# Editing a helical minibinder against a DUF4296 domain-containing protein

The starting design is a 63-residue minibinder with three helices, and modelling cannot place it on its target with any confidence. That target is a DUF4296 domain-containing protein from a Bacteroidota bacterium, possibly just one domain of it. All structures and binding effects here are computed, not measured.

Target sequence: MKTLLSTFILLLLLSSCKKEIENVYAIDPVYVSQSGQKNNLKSDLQFVSIAYSDLFGQQISVQELNALLAGYNSVGDKALVIDLIIRNLLVKPGIIKSTQQDMQNDPDAFIDATFERFFVREANEMERWYFGNSIKANSQLLPEDIYYALMSAEEYRHY

Starting binder: SNSVLPMAFRIFQRLSRDGDPSPEGIEEALEEIREYKEENPDLSEADKKILDALEDYLRKLLQ

Predicted structure:
């Protein structure tokens, strides 16, 4: 009778399930910054889930999340992995984006909406001035260029 | 391709993190922009305009 072996295998399976459950629940962003500054670094799972939701307006599936993270697992440079994920998401069909014409016609409205979308705040005077002038100076600038700038920032990496 | 917008925005956020930027912080940012231009001599006209505008803004803050 091999009851001890069966018990050992069951215990190993419970450990594996616990790890999977923890990975899924690591997407849940339950923390608060005292200063109102975003001092807590997003985990890779949180980053991808939030970035996807901000771009597509819907929650990423576990299958898509695992595929994106697995696709860069062999890359040792974490900053490079984050940048590649942002670039990959921005070229996917179905992102919610402004038109270039709407951005060029009312840059201040676009900037404030974009900051609210990615940072949950309005742009400050320096940020609005900088991005406003950049948009006015470059008629070829795309909304995705602004999304990329915000998603690449340290503020987006922290919560 | 590689826009300078993320790098320029990172400089703005670092300078504004704790309120008004210090003169020392502004000078460091100007040096960072200058070094970037030297290391990237093939910047597009649009990218150059973005960095030039940032430098002009920072120099006005020092005055």
């Amino acid at each position: 009778m091999k009851t001890l072996l069966s018990t050992f295998i069951l215990l190993l399976l419970l450990s594996s399930c616990k790890k999977e459950i923890e990975n899924v629940y690591a997407i849940d962003p339950v923390y608060v910054s005292q200063s109102g500054q975003k001092n807590n670094l997003k985990s890779d799972l949180q980053f991808v889930s939030i970035a996807y939701s901000d771009l597509f307006g819907q929650q990423i599936s576990v299958q898509e999340l695992n595929a994106l993270l697995a696709g860069y697992n062999s890359v040792g440079d974490k900053a490079l992995v984050i940048d590649l994920i942002i670039r990959n998401l921005l070229v996917k069909p179905g992102i919610i984006k402004s038109t270039q014409q709407d951005m060029q016609n009312d840059p201040d409205a676009f900037i404030d909406a974009t900051f609210e979308r990615f940072f949950v705040r309005e742009a400050n005077e320096m940020e609005r001035w900088y991005f406003g002038n950049s948009i006015k100076a470059n008629s070829q600038l795309l909304p995705e260029d602004i999304y990329y700038a915000l998603m690449s920032a340290e503020e987006y990496r922290h919560y | 391709s590689n826009s300078v917008l993320p790098m320029a925005f990172r400089i703005f956020q670092r300078l504004s993190r704790d309120g008004d930027p210090s003169p020392e912080g502004i000078e460091e940012a100007l040096e960072e922009i200058r070094e970037y231009k030297e290391e990237n001599p093939d910047l597009s006209e649009a990218d150059k305009k973005i960095l030039d505008a940032l430098e002009d803004y920072l120099r006005k803050l020092l005055q």

Each round makes one edit to the baseline, meaning the best design so far.

## Round 1: valine in place of Ala8

Ala8 is in the binder's first helix and, without a reliable pose, has no known partners. Valine is predicted to be tolerated, and the baseline stays. The placement remains uncertain, so contacts cannot say what the branched side chain does.

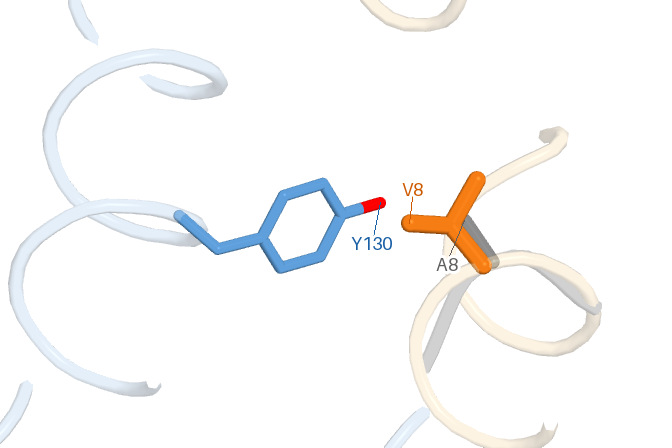
Valine in place of Ala8 near the target's Tyr130, with the old side chain gray, the new one orange and target residues blue. In every panel, a dashed line is a polar contact in that particular model; some don't hold up in repeat predictions, and the text doesn't count them.

## Round 2: arginine in place of Gln13

The binder's Gln13, further along the first helix, likewise has no dependable contacts. Arginine is predicted to impair binding and is dropped. It adds length and a positive charge, but no settled pose emerges to explain the loss.

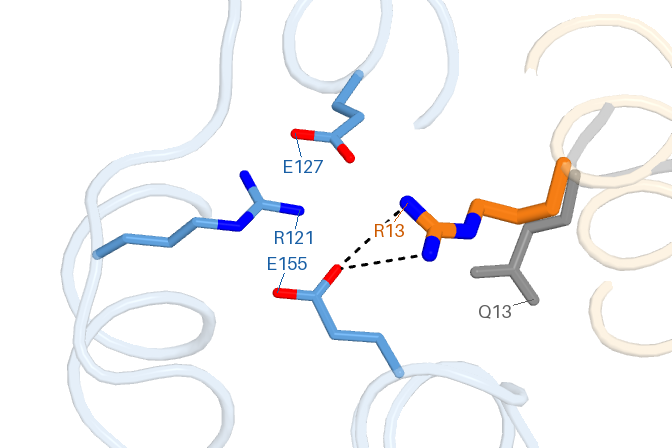
Arginine in place of Gln13, with the target's Arg121, Glu127 and Glu155.

## Round 3: valine in place of Ile50

Ile50 lies in the binder's third helix, with no partners that can be assigned. The edit is predicted to be neutral and is not kept. Val50 does rest against the target's Tyr130 and Ser134, but nonpolar contact there apparently is not enough for a gain.

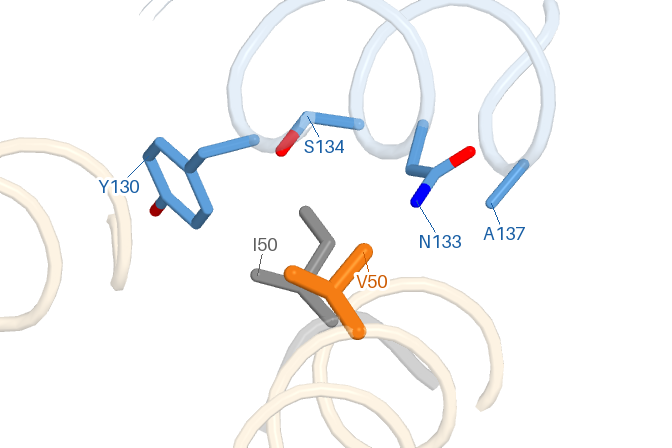
Valine in place of Ile50, with the target's Tyr130, Asn133, Ser134 and Ala137.

## Round 4: alanine in place of Ser16

This edit removes a hydroxyl from the binder's first helix, where Ser16 has no established contacts. Predicted affinity hardly moves, so serine stays. The pose is still too uncertain to interpret.

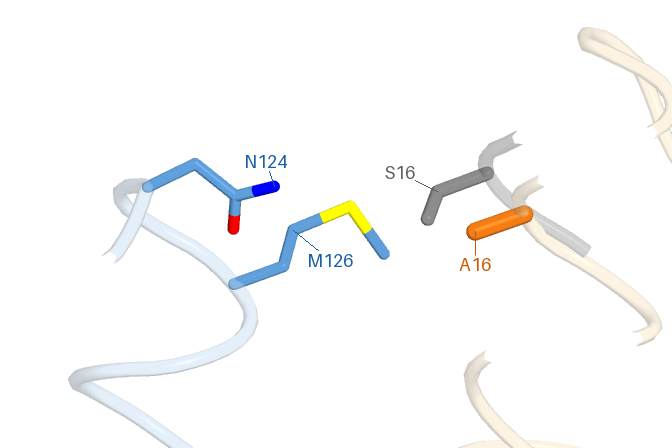
Alanine in place of Ser16, with the target's Asn124 and Met126.

## Round 5: leucine in place of Ala8

The binder's Ala8, still without known partners, now takes a longer side chain. Leucine is predicted to be deleterious and is discarded. Since valine is tolerated, the position may have limited room, though no trustworthy pose confirms that.

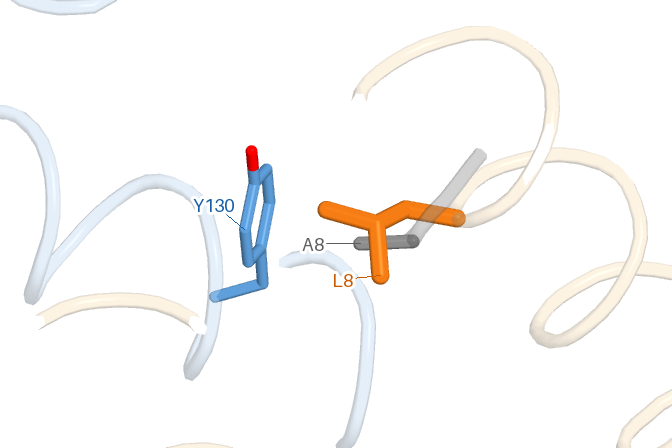
Leucine in place of Ala8, with the target's Tyr130.

## Round 6: histidine in place of Ile50

The baseline still offers no reliable contacts for the binder's Ile50. Histidine is predicted to improve binding, and this design becomes the baseline.

His50 lies against the target's Tyr130 and Ser134 and hydrogen-bonds to both. Valine reaches the same residues without a predicted gain, which suggests that the polar ring matters. Its nitrogens can donate or accept hydrogen bonds, a good match for hydroxyl-bearing partners.

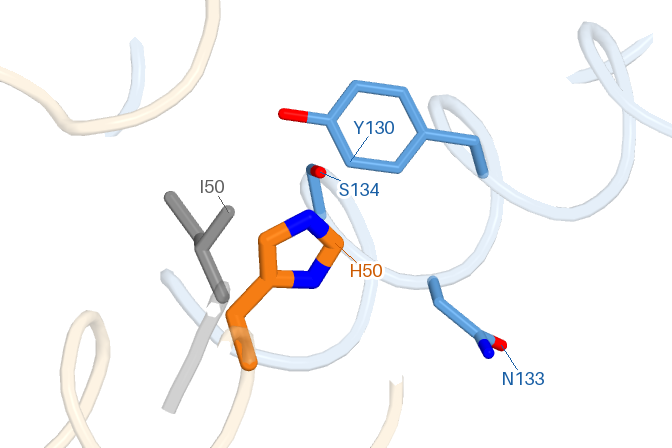
Histidine in place of Ile50, with the target's Tyr130, Asn133 and Ser134.

## Round 7: tyrosine in place of Gln13

In the new baseline, the binder's Gln13 hydrogen-bonds to the target's Glu155. Predicted affinity falls with tyrosine, so glutamine remains.

The model no longer settles on a pose. Arginine also fares worse here, so a modest, neutral amide may fit better than either larger side chain.

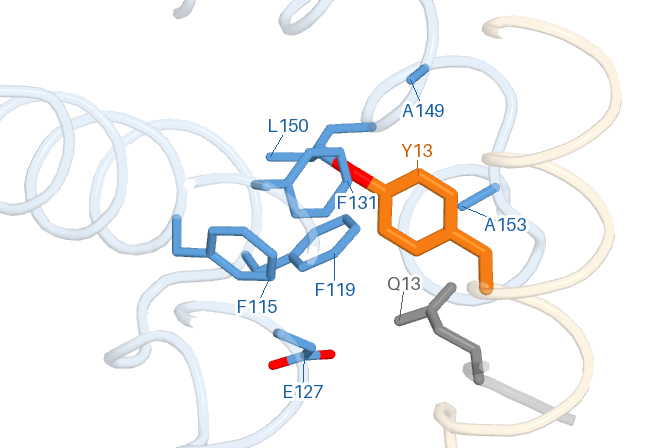
Tyrosine in place of Gln13, with target residues including Phe115, Phe119, Glu127 and Phe131.

## Round 8: isoleucine in place of Asn2

Asn2 sits in the loop at the binder's N-terminus and makes no lasting contact with the target. Isoleucine is predicted to stabilize the complex greatly and is carried forward with His50.

Ile2 nestles against the target's Asn138 and Leu141, plausibly giving a loose end a hydrophobic anchor. Other contacts shift too. The binder's Leu5 trades the target's Leu141 for Ala149, and its Ser16 reaches the target's Met126. Meanwhile, binder residues His50 and Tyr57 stop packing against target residues Ser134 and Met126, respectively. Some of the gain may come from this reseating.

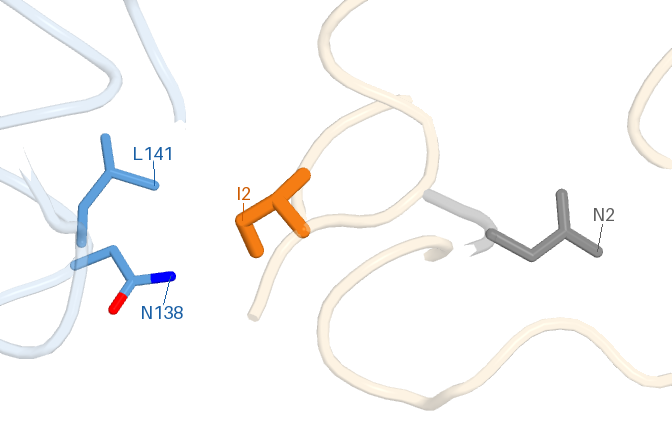
Isoleucine in place of Asn2, with the target's Asn138 and Leu141.

## Round 9: phenylalanine in place of Leu15

Leu15, in the binder's first helix, leans on the target's Met126. Phenylalanine is predicted to be severely damaging and is rejected.

The ring only grazes Met126. The binder's Leu5 loses its backbone hydrogen bond to the target's Tyr130, Ala8 loses contact with that tyrosine, and Phe9 leaves the target's Glu127. New contacts form, including ones from the binder's Phe12 and Gln13 to Glu127 and a salt bridge from its Arg17 to the target's Glu155. The rigid ring probably shifts the helix, at a cost these additions cannot cover.

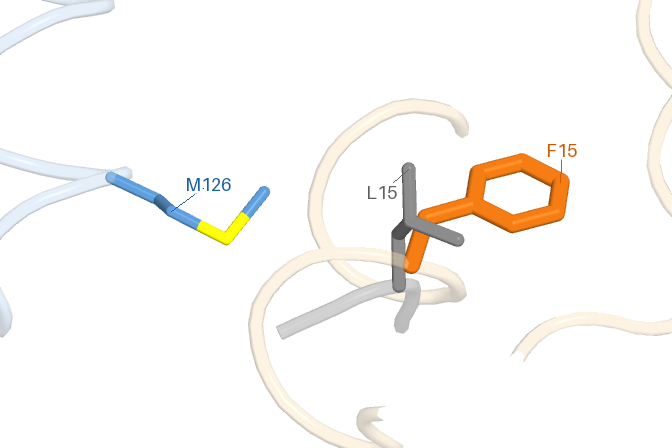
Phenylalanine in place of Leu15, with the target's Met126.

## Round 10: tyrosine in place of Leu5

Early in the binder's first helix, Leu5 tucks against the target's Tyr130, Phe131, Asp145 and Ala149, while its backbone hydrogen-bonds to Tyr130. With tyrosine, predicted affinity falls sharply, and the baseline is unchanged.

Tyr5 touches the same residues plus the target's Ser134, Leu141 and Ile146, but the hydrogen bond disappears. The binder's Ile2, Pro6 and Ala8 also part from the target's Asn138, Ala149 and Tyr130, respectively, with Pro6 picking up Ser152. The ring seems too bulky to fit without displacing its neighbors.

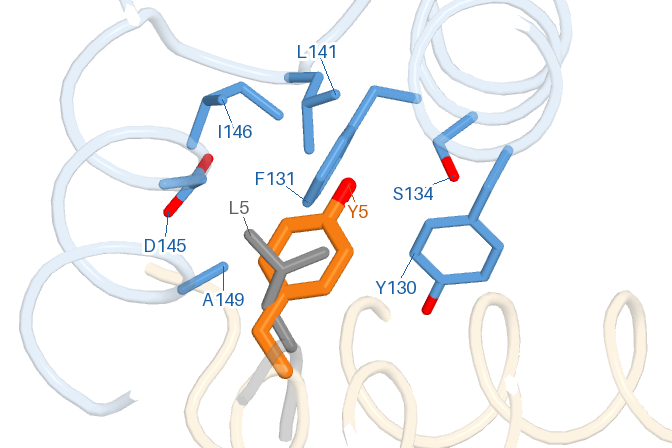
Tyrosine in place of Leu5, with target residues including Tyr130, Phe131, Leu141 and Ala149.

## Round 11: serine in place of Leu5

The same binder leucine, with its packing and its backbone bond to the target's Tyr130, now gives way to a small polar residue. This is predicted to destabilize the complex substantially, so leucine stays.

The binder can no longer be placed reliably. Serine presumably leaves a largely hydrophobic pocket unfilled.

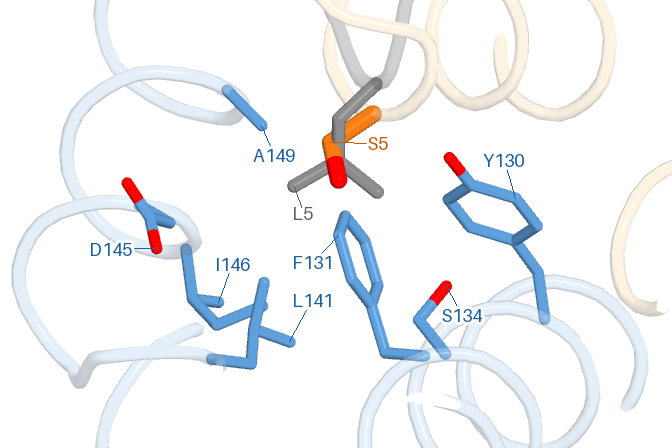
Serine in place of Leu5, with target residues including Tyr130, Phe131, Asp145 and Ala149.

## Round 12: methionine in place of Leu54

Leu54, in the binder's third helix, presses against the target's Tyr130. Methionine is predicted to be advantageous and joins Ile2 and His50 in the baseline.

Met54 keeps the same partner. Elsewhere, the binder's Phe9 gains a backbone hydrogen bond to Tyr130, and its Tyr57 returns to the target's Met126. A flexible, unbranched side chain may let both helices settle more closely around the tyrosine.

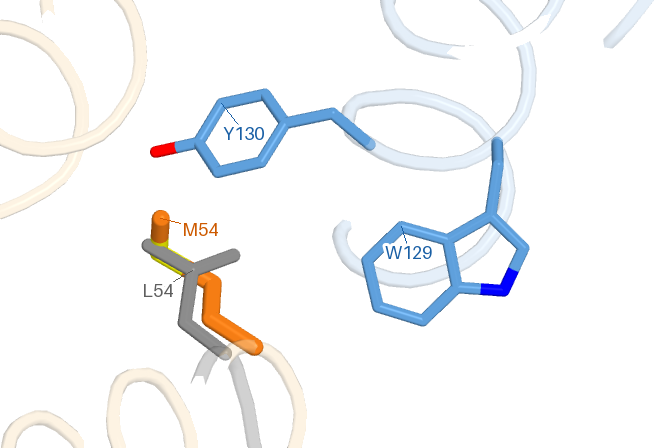
Methionine in place of Leu54, with the target's Trp129 and Tyr130.

## Round 13: phenylalanine in place of Leu5

The binder's Leu5 still contacts the target's Tyr130, Phe131, Asp145 and Ala149, with its backbone bonded to Tyr130. Phenylalanine is predicted to impair binding heavily and is set aside.

Phe5 retains all of this and also reaches the target's Ser134, Ile146, so lost contacts do not explain the result. Nor can tyrosine's hydroxyl be the whole problem in round 10. Taken together, the variants suggest a pocket that needs hydrophobic filling but suits leucine's shape better than a flat ring.

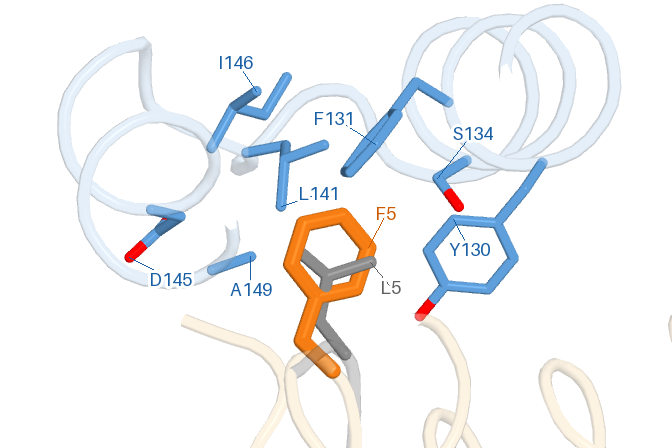
Phenylalanine in place of Leu5, with target residues including Tyr130, Phe131, Ser134 and Ile146.

## Round 14: glutamine in place of Ala46

Ala46, in the binder's third helix, has no consistent target partner. The edit is predicted to be neutral, and alanine is retained.

Gln46 hydrogen-bonds to the target's Asn138, and the binder's Ile2 regains a contact with the target's Leu141 that the baseline no longer shows. A hydrogen bond at the interface's edge may merely replace one with water.

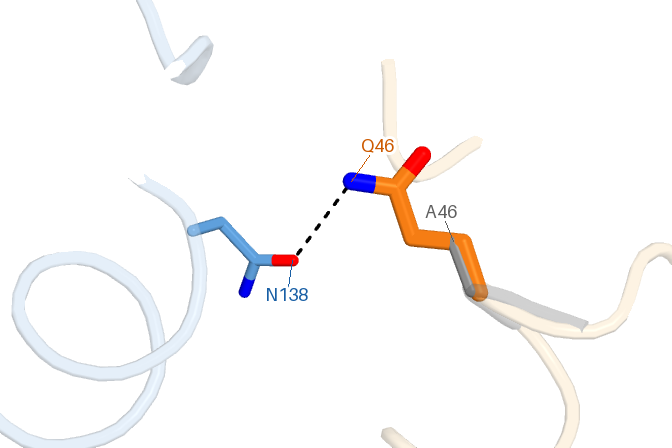
Glutamine in place of Ala46, with the target's Asn138.

## Round 15: alanine in place of Glu39

Glu39 belongs to the binder's second helix and makes no regular contact with the target. Alanine is predicted to be tolerated, leaving the baseline as it is. It finds no partner either, which probably explains why removing the charge matters so little.

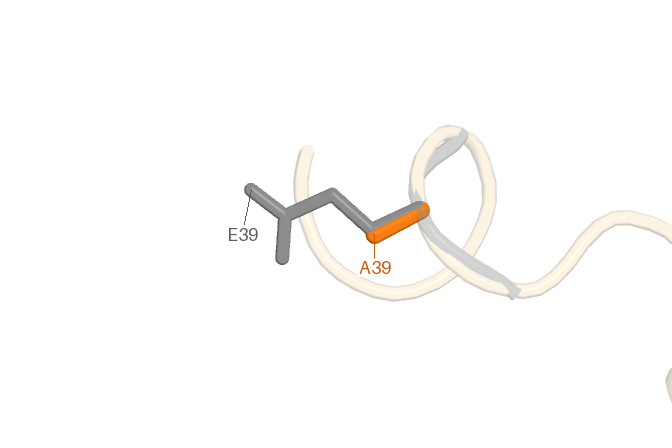
Alanine in place of Glu39, with no target residue close enough to draw.

## Round 16: phenylalanine in place of Ala53

Ala53, in the binder's third helix, just brushes the target's Trp129 and Asn133. Phenylalanine is predicted to be strongly deleterious and is not adopted.

Phe53 pushes against the target's Tyr130, Asn133 and Ser134. The binder's Leu5 loses its backbone bond to Tyr130, Ala8 loses its contact there, and Ile2 swaps the target's Asn138 for Leu141. Although Leu5 and Pro6 gain the target's Ile146 and Ser152, respectively, the ring likely crowds the first helix out of position.

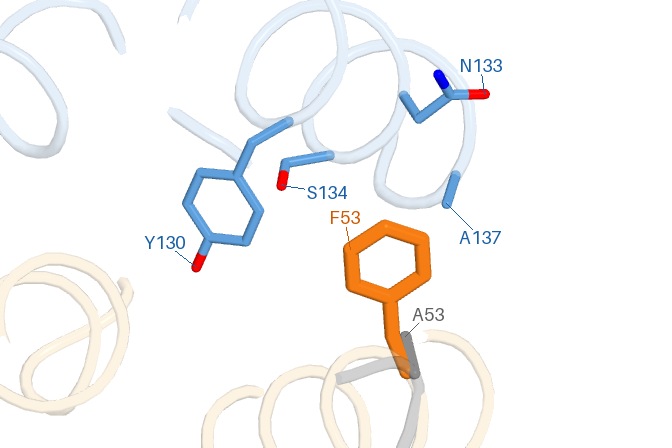
Phenylalanine in place of Ala53, with the target's Tyr130, Asn133, Ser134 and Ala137.

## The resulting design

The best design comes from round 12, with isoleucine in place of Asn2, histidine in place of Ile50 and methionine in place of Leu54. Its predicted binding is far better than the starting design's, and its interface is modelled with confidence.

Final binder: SISVLPMAFRIFQRLSRDGDPSPEGIEEALEEIREYKEENPDLSEADKKHLDAMEDYLRKLLQ

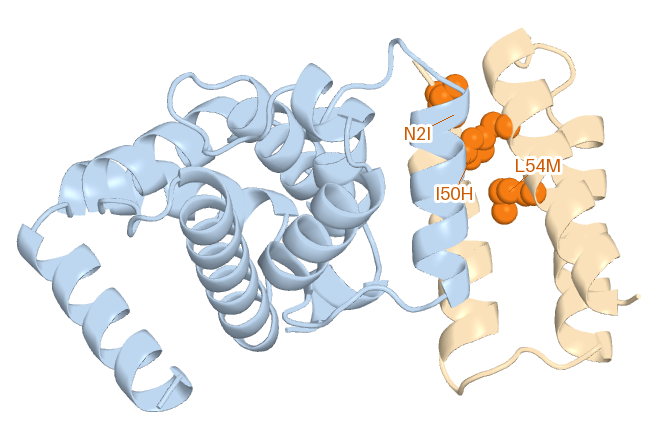
The whole final complex, with the target pale blue, the binder pale orange and the side chains that differ from the start as orange spheres.

## What this target wants from a binder

The predictions favor surrounding the target's Tyr130 with the binder's first and third helices. Binder residues Leu5, Ala8, Phe9, Phe12, His50 and Met54 all touch it. The backbones of Leu5 and Phe9 hydrogen-bond to it, as does His50.

On the binder, the preferred choices are a hydrophobic anchor at position 2, leucine at 5 and 15, a hydrogen-bonding ring at 50 and a flexible nonpolar chain at 54. Small residues suit positions 8 and 53, and glutamine at 13 pairs with the target's Glu155.

Some binder contacts are never tested by an edit. Phe9 fills a broad, mostly hydrophobic patch that includes the target's Phe115, Phe119, Phe131 and Leu150, and Pro6 rests on the target's Tyr148 and Ala149. Binder residues Phe12, Pro21 and Tyr57 join Leu15 and Ser16 around the target's Met126.

The predictions argue against the aromatic rings tried at binder positions 5, 13, 15 and 53, and against serine at 5, leucine at 8 and arginine at 13. The edits at 16, 39 and 46 change little. Overall, the predictions favor a side chain that fits and preserves the seating around Tyr130 over one that simply touches more of the target.